# Shaping an antibody Fv against RatA

The target is RatA, the ribosome-associated toxin of the bacterial RatAB toxin-antitoxin module.

Target sequence: MTEIHRSAQVPYGAAQMYALVTDVASYPQFLPWCDNVEVLQESDAEVQARVSLAVGKLHQHFTTRNRLQPYDSVVMELVEGPFKHLTGFWKFQPLDAGCHVSLDMRFEFKNTLTRLALGGPFNKFANTLMDAFIQRAHDMYG

Starting heavy chain (HC) and light chain (LC), each numbered sequentially: VH: QVQLVQSGAEVKKPGASVKVSCKAFGYTFTIYLIHWVRQAPGQGLEWVGWILPGDGTTRYAQKFQGRVTMTRDTSISTAYMELSRLRSDDTAVYYCARLPSLRHLFFISWGQGTMVTVSS VL: DIQMTQSPSSVSASVGDRVTIACQASQYIKKALNWYQQRPGKAPQLLIYAASTLQSGVPSRFSGSGSGTDFTLTINSLQPEDFATYYCQQGGDAPFTFGGGTKLEIK

Predicted structure:
Amino acid sequence: MTEIHRSAQVPYGAAQMYALVTDVASYPQFLPWCDNVEVLQESDAEVQARVSLAVGKLHQHFTTRNRLQPYDSVVMELVEGPFKHLTGFWKFQPLDAGCHVSLDMRFEFKNTLTRLALGGPFNKFANTLMDAFIQRAHDMYG
Amino acid sequence: QVQLVQSGAEVKKPGASVKVSCKAFGYTFTIYLIHWVRQAPGQGLEWVGWILPGDGTTRYAQKFQGRVTMTRDTSISTAYMELSRLRSDDTAVYYCARLPSLRHLFFISWGQGTMVTVSS
Amino acid sequence: DIQMTQSPSSVSASVGDRVTIACQASQYIKKALNWYQQRPGKAPQLLIYAASTLQSGVPSRFSGSGSGTDFTLTINSLQPEDFATYYCQQGGDAPFTFGGGTKLEIK
């Protein structure tokens, strides 16, 4: 089980940061190695999406179900993919100037072969998520 | 095209309750928030809260907590806002409104408004 | 909650004038500031979002500026249809709060 815990204070509002994280269709524009996102279901309560990652010749996808608490938090759960477990939790806490954004992510690949093939690329992807979203916020709101 | 059509004007006495309706057209009612915003005569706009019609989840402004209840009937695509223990300063036009999505943080679609008058 | 303060509360102007309306947020909201026009008896209509982006169909005589806590709406060369009340609204955090409004009256 790999665990990733990242947080940051940003000069953007909690609702603005929530909007960036829930705009999954835009992920290929700014997330490293994300080459496509197929939105399977989208509402103010839930987003289901198939995320495609490509690193060199390596192509893989996974599908997530994201339960939404409007402007407050996002709970990400695995629907299908090369994982035994995958969960994520985004929280957006308002501050006097901007917000405190946190991401808690846990994952484990199905088997050793999958971990050897995908572990490096996915681990780097997961560890750079917060920085990529902060940069996206600067580009969109700065 | 999104359209929000509200119930007619209401006259109420202090201490009573009022229930305003907002019927939605042109989109899937259950999957987008309905916000409520009010405007006292000659005054600015005041956010009251939102409801997510699919599951009935709500959030209310602190000022209205304990006096406002938002509900819906998904079979007729209609949201409701009920305000209890009415006071004269609750006299206002009550609007329902919608954002394009949670990703767009502005009100694009508005109902025509429902005048609620509270007088003794 | 983020409080929004608008000034002036009213302004008298003539057709052809330039008018500037100010809006101040109690907290830093970067560019999460929207402007609405409301004509008497009508619901508000979006003019500008993200501080400076004009909504589709809004005449170019409208412009918005500002970042952080201080924002302005400028109407260049007023037209008769511009006499209305204008509101700012912050989109940085819920509850999405509005300014007190500025009534633009014909002189």

Every structure and binding outcome here comes from computation, not measurement.

## Both chains at the target's loops and helix

Q: HC Tyr32 rests against target Asp44, and LC Gly92 forms backbone hydrogen bonds with target Ala14 and Ala15. Is a variant with HC Y32N and LC G92S predicted to bind less well than the start?

A: Yes, far less well, and no reliable pose emerges, so the start remains the current lead. Asparagine offers less packing surface, and serine may crowd the target helix, but either change could be responsible.

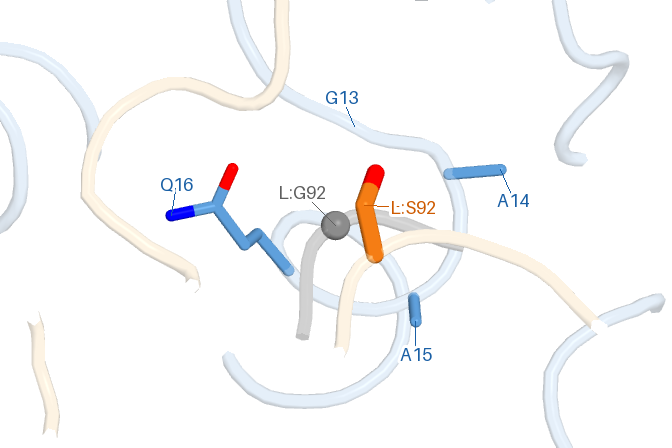
LC G92S is overlaid on the earlier pose near target Gly13 to Gln16, with the old side chain gray, the new one orange and target residues blue. Each close-up shows one of several predicted models, with close polar atoms joined by dashes; only those that persist from model to model count as bonds in the text.

Q: HC Leu52 touches target Asp44 and Ala45, while LC Ala32 meets target Gln16. Is HC L52T with LC A32V worth pursuing?

A: No, predicted binding is worse, and the placement is uncertain. Threonine may not reach as far as leucine, or valine may need more room than it has.

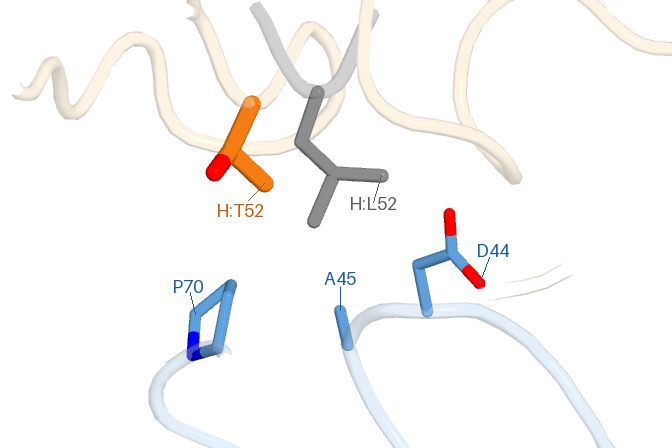
HC L52T is shown with target Asp44, Ala45 and Pro70.

Q: LC Tyr28 lies against target Pro11 and Ala97, and LC Phe96 against target Ala15 and Tyr71. May I ask whether LC Y28I with LC F96R is bad news for binding?

A: Yes, the prediction is much worse, with no dependable pose. Both aromatic rings go, and arginine plausibly brings a charge into a largely nonpolar contact.

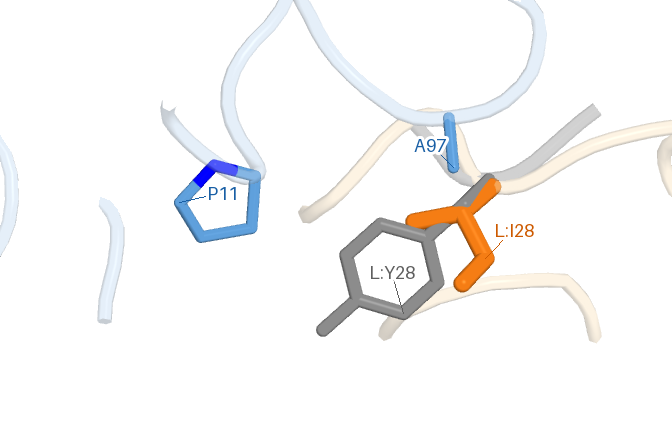
LC Y28I is overlaid on the earlier pose beside target Pro11 and Ala97.

## The third HC loop and its surroundings

Q: HC Leu99 only grazes target Tyr71. Should I expect HC L99A to leave binding intact, or change it?

A: Expect a large change for the worse, with no trustworthy model of the complex. So slight a contact hardly explains this; leucine may help support its own loop.

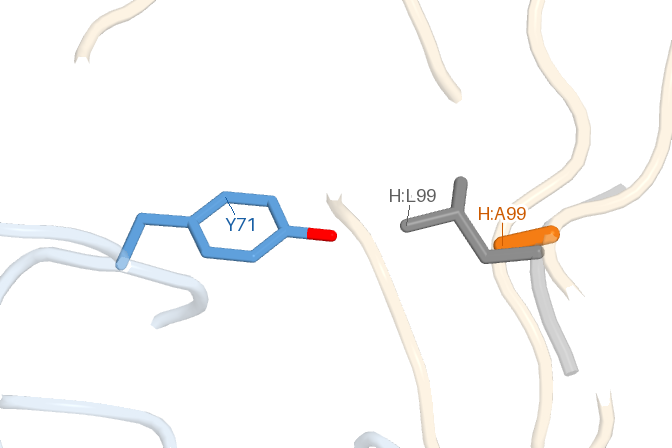
HC L99A is overlaid on the earlier pose beside target Tyr71.

Q: HC Arg103 forms salt bridges with target Asp23 and Glu42. Would HC R103W make the binder better?

A: Probably not; it looks far worse and cannot be placed reliably. A bulky, neutral ring cannot supply the positive charge that these acidic residues appear to favor.

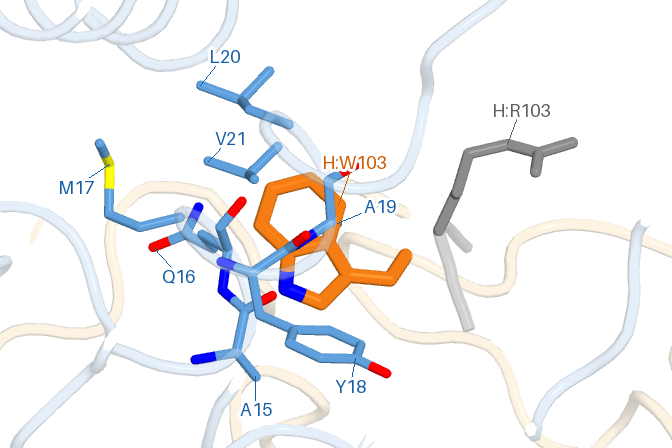
HC R103W is overlaid on the earlier pose near target Ala15 to Val21.

Q: HC Leu52 contacts target Asp44 and Ala45, and LC Asp93 contacts target Pro94. Is HC L52F with LC D93N predicted to bind less well than the current lead?

A: Yes, by a wide margin, and the pose is unresolved. Smaller and larger replacements for HC Leu52 now both accompany losses, suggesting a snug fit, although neither is tested alone.

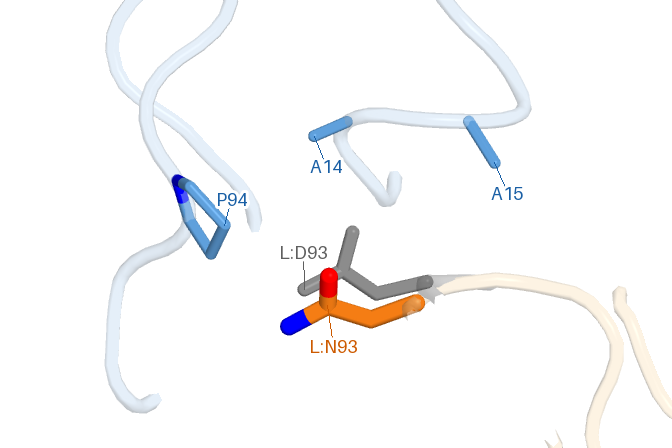
LC D93N is overlaid on the earlier pose near target Ala14, Ala15 and Pro94.

Q: HC Leu99 brushes target Tyr71, and LC Gln27 sits against target Asp96. Is HC L99R with LC Q27P worth pursuing?

A: Yes, predicted binding is far better, and this becomes the current lead. HC Arg99 hydrogen-bonds to target Tyr71, while LC Pro27 meets target Ala97. Hydrogen bonds involving backbone atoms also join HC Leu102 to target Asp44 and LC Lys30 to target Gln16, and LC Lys31 reaches target Tyr141.

Arginine may fill space that alanine leaves empty while adding a polar tip, and proline may steady its loop. This round cannot divide the credit.

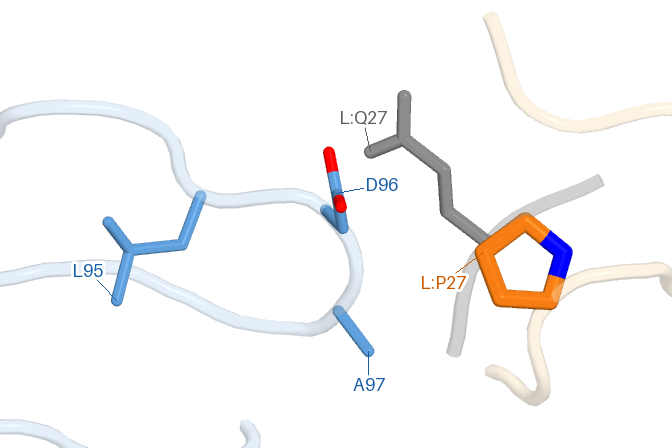
LC Q27P is shown with target Leu95, Asp96 and Ala97.

## The LC contacts and the Asp44–Tyr71 patch of RatA

Q: HC Tyr32 leans on target Asp44, and LC Lys31 on target Tyr141. May I ask whether HC Y32E with LC K31Q is bad news?

A: Yes, predicted binding falls sharply, leaving no convincing pose. Glutamate may be repelled by target Asp44, though loss of the ring would also fit the earlier HC Y32N result. The LC change may contribute too.

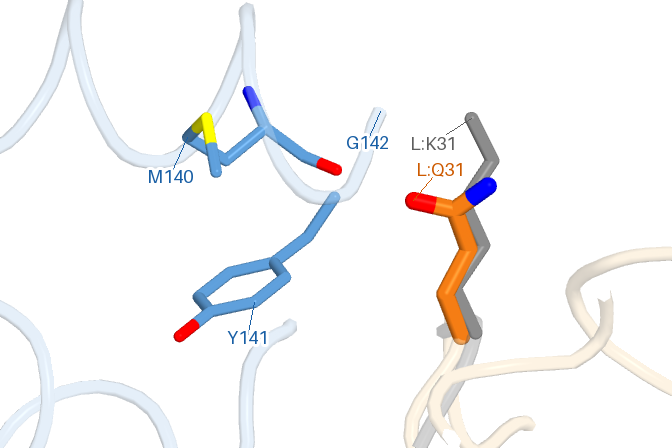
LC K31Q is overlaid on the earlier pose near target Met140, Tyr141 and Gly142.

Q: HC His35 scarcely reaches target Tyr71, and LC Gly92 bonds to the backbone of target Ala14 and Ala15. Should I expect HC H35V with LC G92Q to leave binding intact?

A: No, expect it to be much worse, with the placement in doubt. Glutamine may obstruct the close backbone approach, and histidine may have a structural role within the antibody.

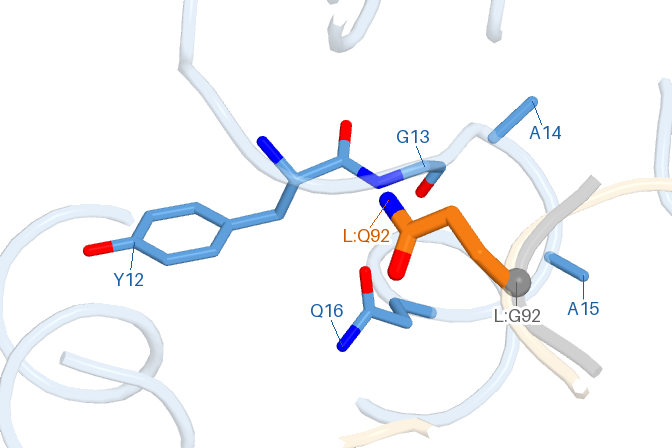
LC G92Q is overlaid on the earlier pose near target Tyr12 to Gln16.

Q: HC Leu102 nestles among target Tyr18, Asp44, Pro70 and Tyr71. LC Lys30 touches target Pro11, Tyr12 and Tyr141 and has a backbone hydrogen bond with target Gln16. Would HC L102V with LC K30S make the binder better?

A: Probably, yes, and both changes enter the current lead. Valine keeps leucine's neighbors and the backbone hydrogen bond to target Asp44. Serine keeps both tyrosine contacts and hydrogen-bonds to target Gln16.

HC Arg103 gains packing against target Glu42 but loses its salt bridge to target Asp23. LC Tyr28 and Lys31 no longer rest on target Ala97 and Tyr141, respectively. Shorter side chains may settle more easily, but the contacts do not clearly explain the gain.

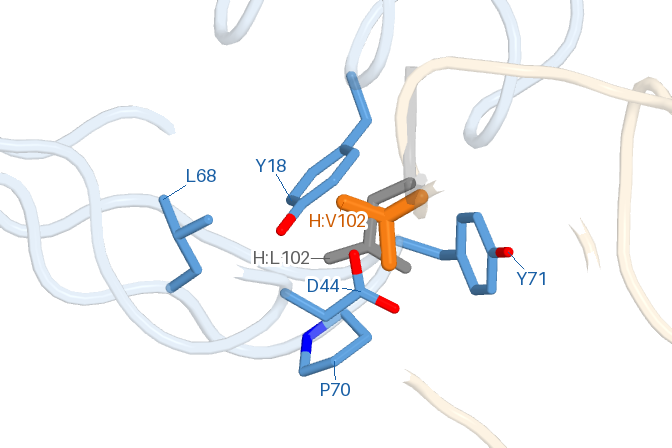
HC L102V is shown with target Tyr18, Asp44, Leu68, Pro70 and Tyr71.

Q: HC Ser101 skims target Asp44, and LC Asp93 touches target Pro94. Is HC S101N with LC D93V predicted to bind less well than the current lead?

A: No, about as well, so neither change is kept. Both new residues retain their partners. HC Arg103 trades packing against target Glu42 for Ala19, and LC Phe96 loses target Ala15. The charge at LC position 93 seems dispensable, which casts more suspicion on HC L52F in its earlier pairing with LC D93N.

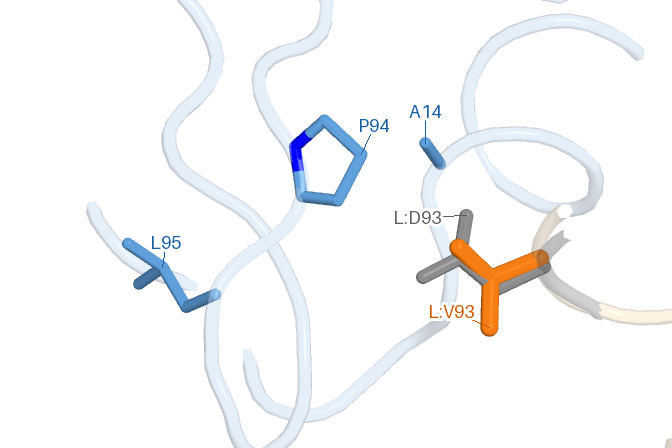
LC D93V is shown with target Ala14, Pro94 and Leu95.

Q: HC Ser101 lies just within reach of target Asp44, and LC Gly92 pairs with the backbone of target Ala14 and Ala15. Is HC S101Y with LC G92N worth pursuing?

A: No, predicted binding is far worse. Tyrosine reaches target Glu42, while asparagine bonds to the backbone of target Gly13 and Ala15 but loses the bond to Ala14. Among other shifts, HC Trp50 leaves target Tyr71, and HC Arg103 loses packing against target Thr22 and Glu42.

Every replacement of LC Gly92 accompanies a large loss, suggesting little room for a side chain, though each comes with another change.

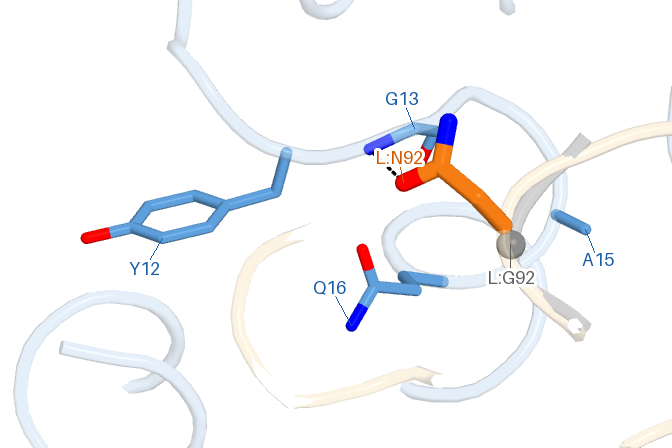
LC G92N is shown with target Tyr12, Gly13, Ala15 and Gln16.

## The HC loops around target Ser43 and Asp44

Q: HC Ile31 touches target Ser43 and shares a backbone hydrogen bond with target Asp44. May I ask whether HC I31G is bad news?

A: No, the prediction improves, and the change joins the current lead. Glycine keeps the backbone bond, HC Tyr32 takes over the contact with target Ser43, and HC Leu52 gains target Pro70. Removing the side chain probably lets its neighbors settle closer.

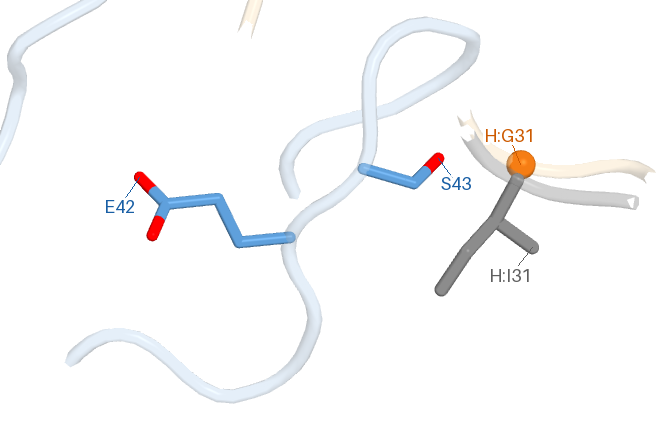
HC I31G is shown with target Glu42 and Ser43.

Q: HC Leu33 fits against target Asp44, Pro70 and Tyr71, with a backbone hydrogen bond to that aspartate. LC Pro27 now only brushes target Asp96 and Ala97. Should I expect HC L33W with LC P27V to leave binding intact?

A: No, expect a steep decline, with no credible pose. Tryptophan is probably too large for leucine's niche, although losing proline could also loosen the LC loop.

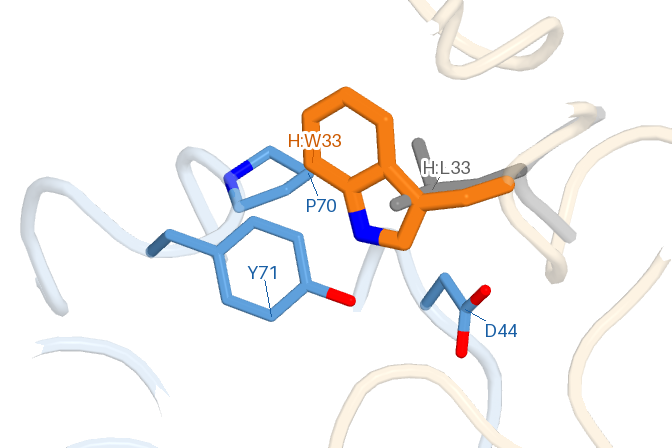
HC L33W is overlaid on the earlier pose near target Asp44, Pro70 and Tyr71.

Q: HC Val102 contacts target Tyr18, Asp44, Pro70 and Tyr71, also with a backbone hydrogen bond to the aspartate. Would HC V102P make the binder better?

A: Probably not; it looks about unchanged, so valine stays. Proline, lacking a backbone NH, loses the hydrogen bond. It keeps target Tyr18 and Asp44 and exchanges Pro70 and Tyr71 for Thr22, Ser43 and Leu68. That new packing may offset the losses.

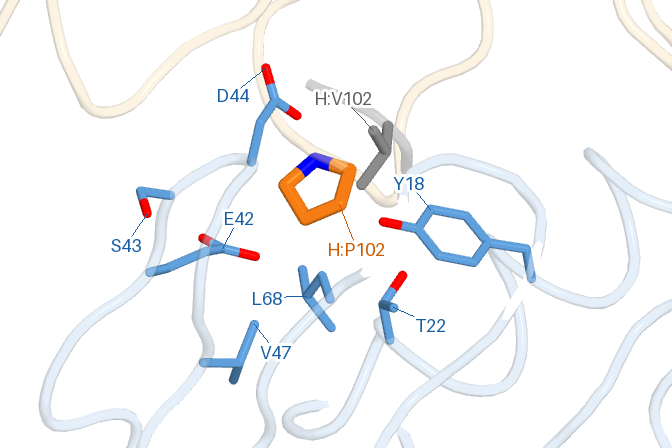
HC V102P is shown with target Tyr18, Thr22, Ser43, Asp44 and Leu68.

## The whole interface

The best design carries HC I31G, L99R and L102V with LC Q27P and K30S. It is predicted to bind far better than the start, with a confidently modelled interface.

Final sequence: VH: QVQLVQSGAEVKKPGASVKVSCKAFGYTFTGYLIHWVRQAPGQGLEWVGWILPGDGTTRYAQKFQGRVTMTRDTSISTAYMELSRLRSDDTAVYYCARRPSVRHLFFISWGQGTMVTVSS VL: DIQMTQSPSSVSASVGDRVTIACQASPYISKALNWYQQRPGKAPQLLIYAASTLQSGVPSRFSGSGSGTDFTLTINSLQPEDFATYYCQQGGDAPFTFGGGTKLEIK

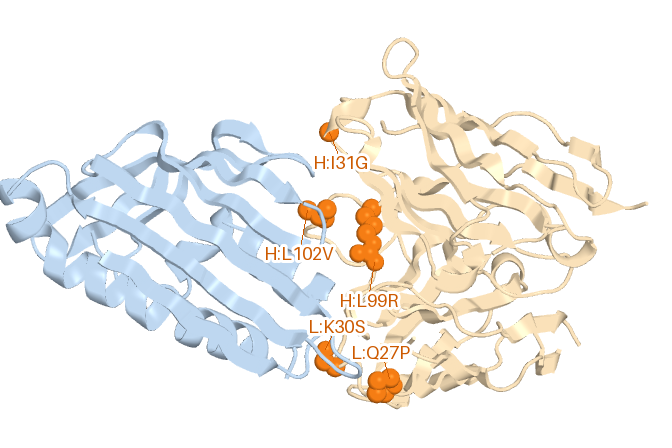
The final complex shows the target in pale blue and the binder in pale orange, with side chains that differ from the start as orange spheres.

The predictions favor a heavy chain that holds target Asp44 through backbone hydrogen bonds at positions 31, 33 and 102, with glycine at 31 and a compact nonpolar residue at 102. HC Leu33, Trp50 and Leu52 cover the target's Pro70–Tyr71 patch, while HC Tyr32 lies along target Ser43 and Asp44. Arginine suits HC position 99, bonding to target Tyr71, and position 103, pairing with target Glu42.

On the light chain, they favor Gly92 against the target helix, a small polar residue at 30 near target Gln16, and rings at 28 and 96, though this evidence comes from paired changes. LC position 93 appears more forgiving.

The clearest changes to avoid are alanine at HC position 99 and tryptophan at HC position 103. The paired rounds also caution against larger residues at HC positions 33 and 52, losing the HC Tyr32 ring, and adding a side chain at LC position 92.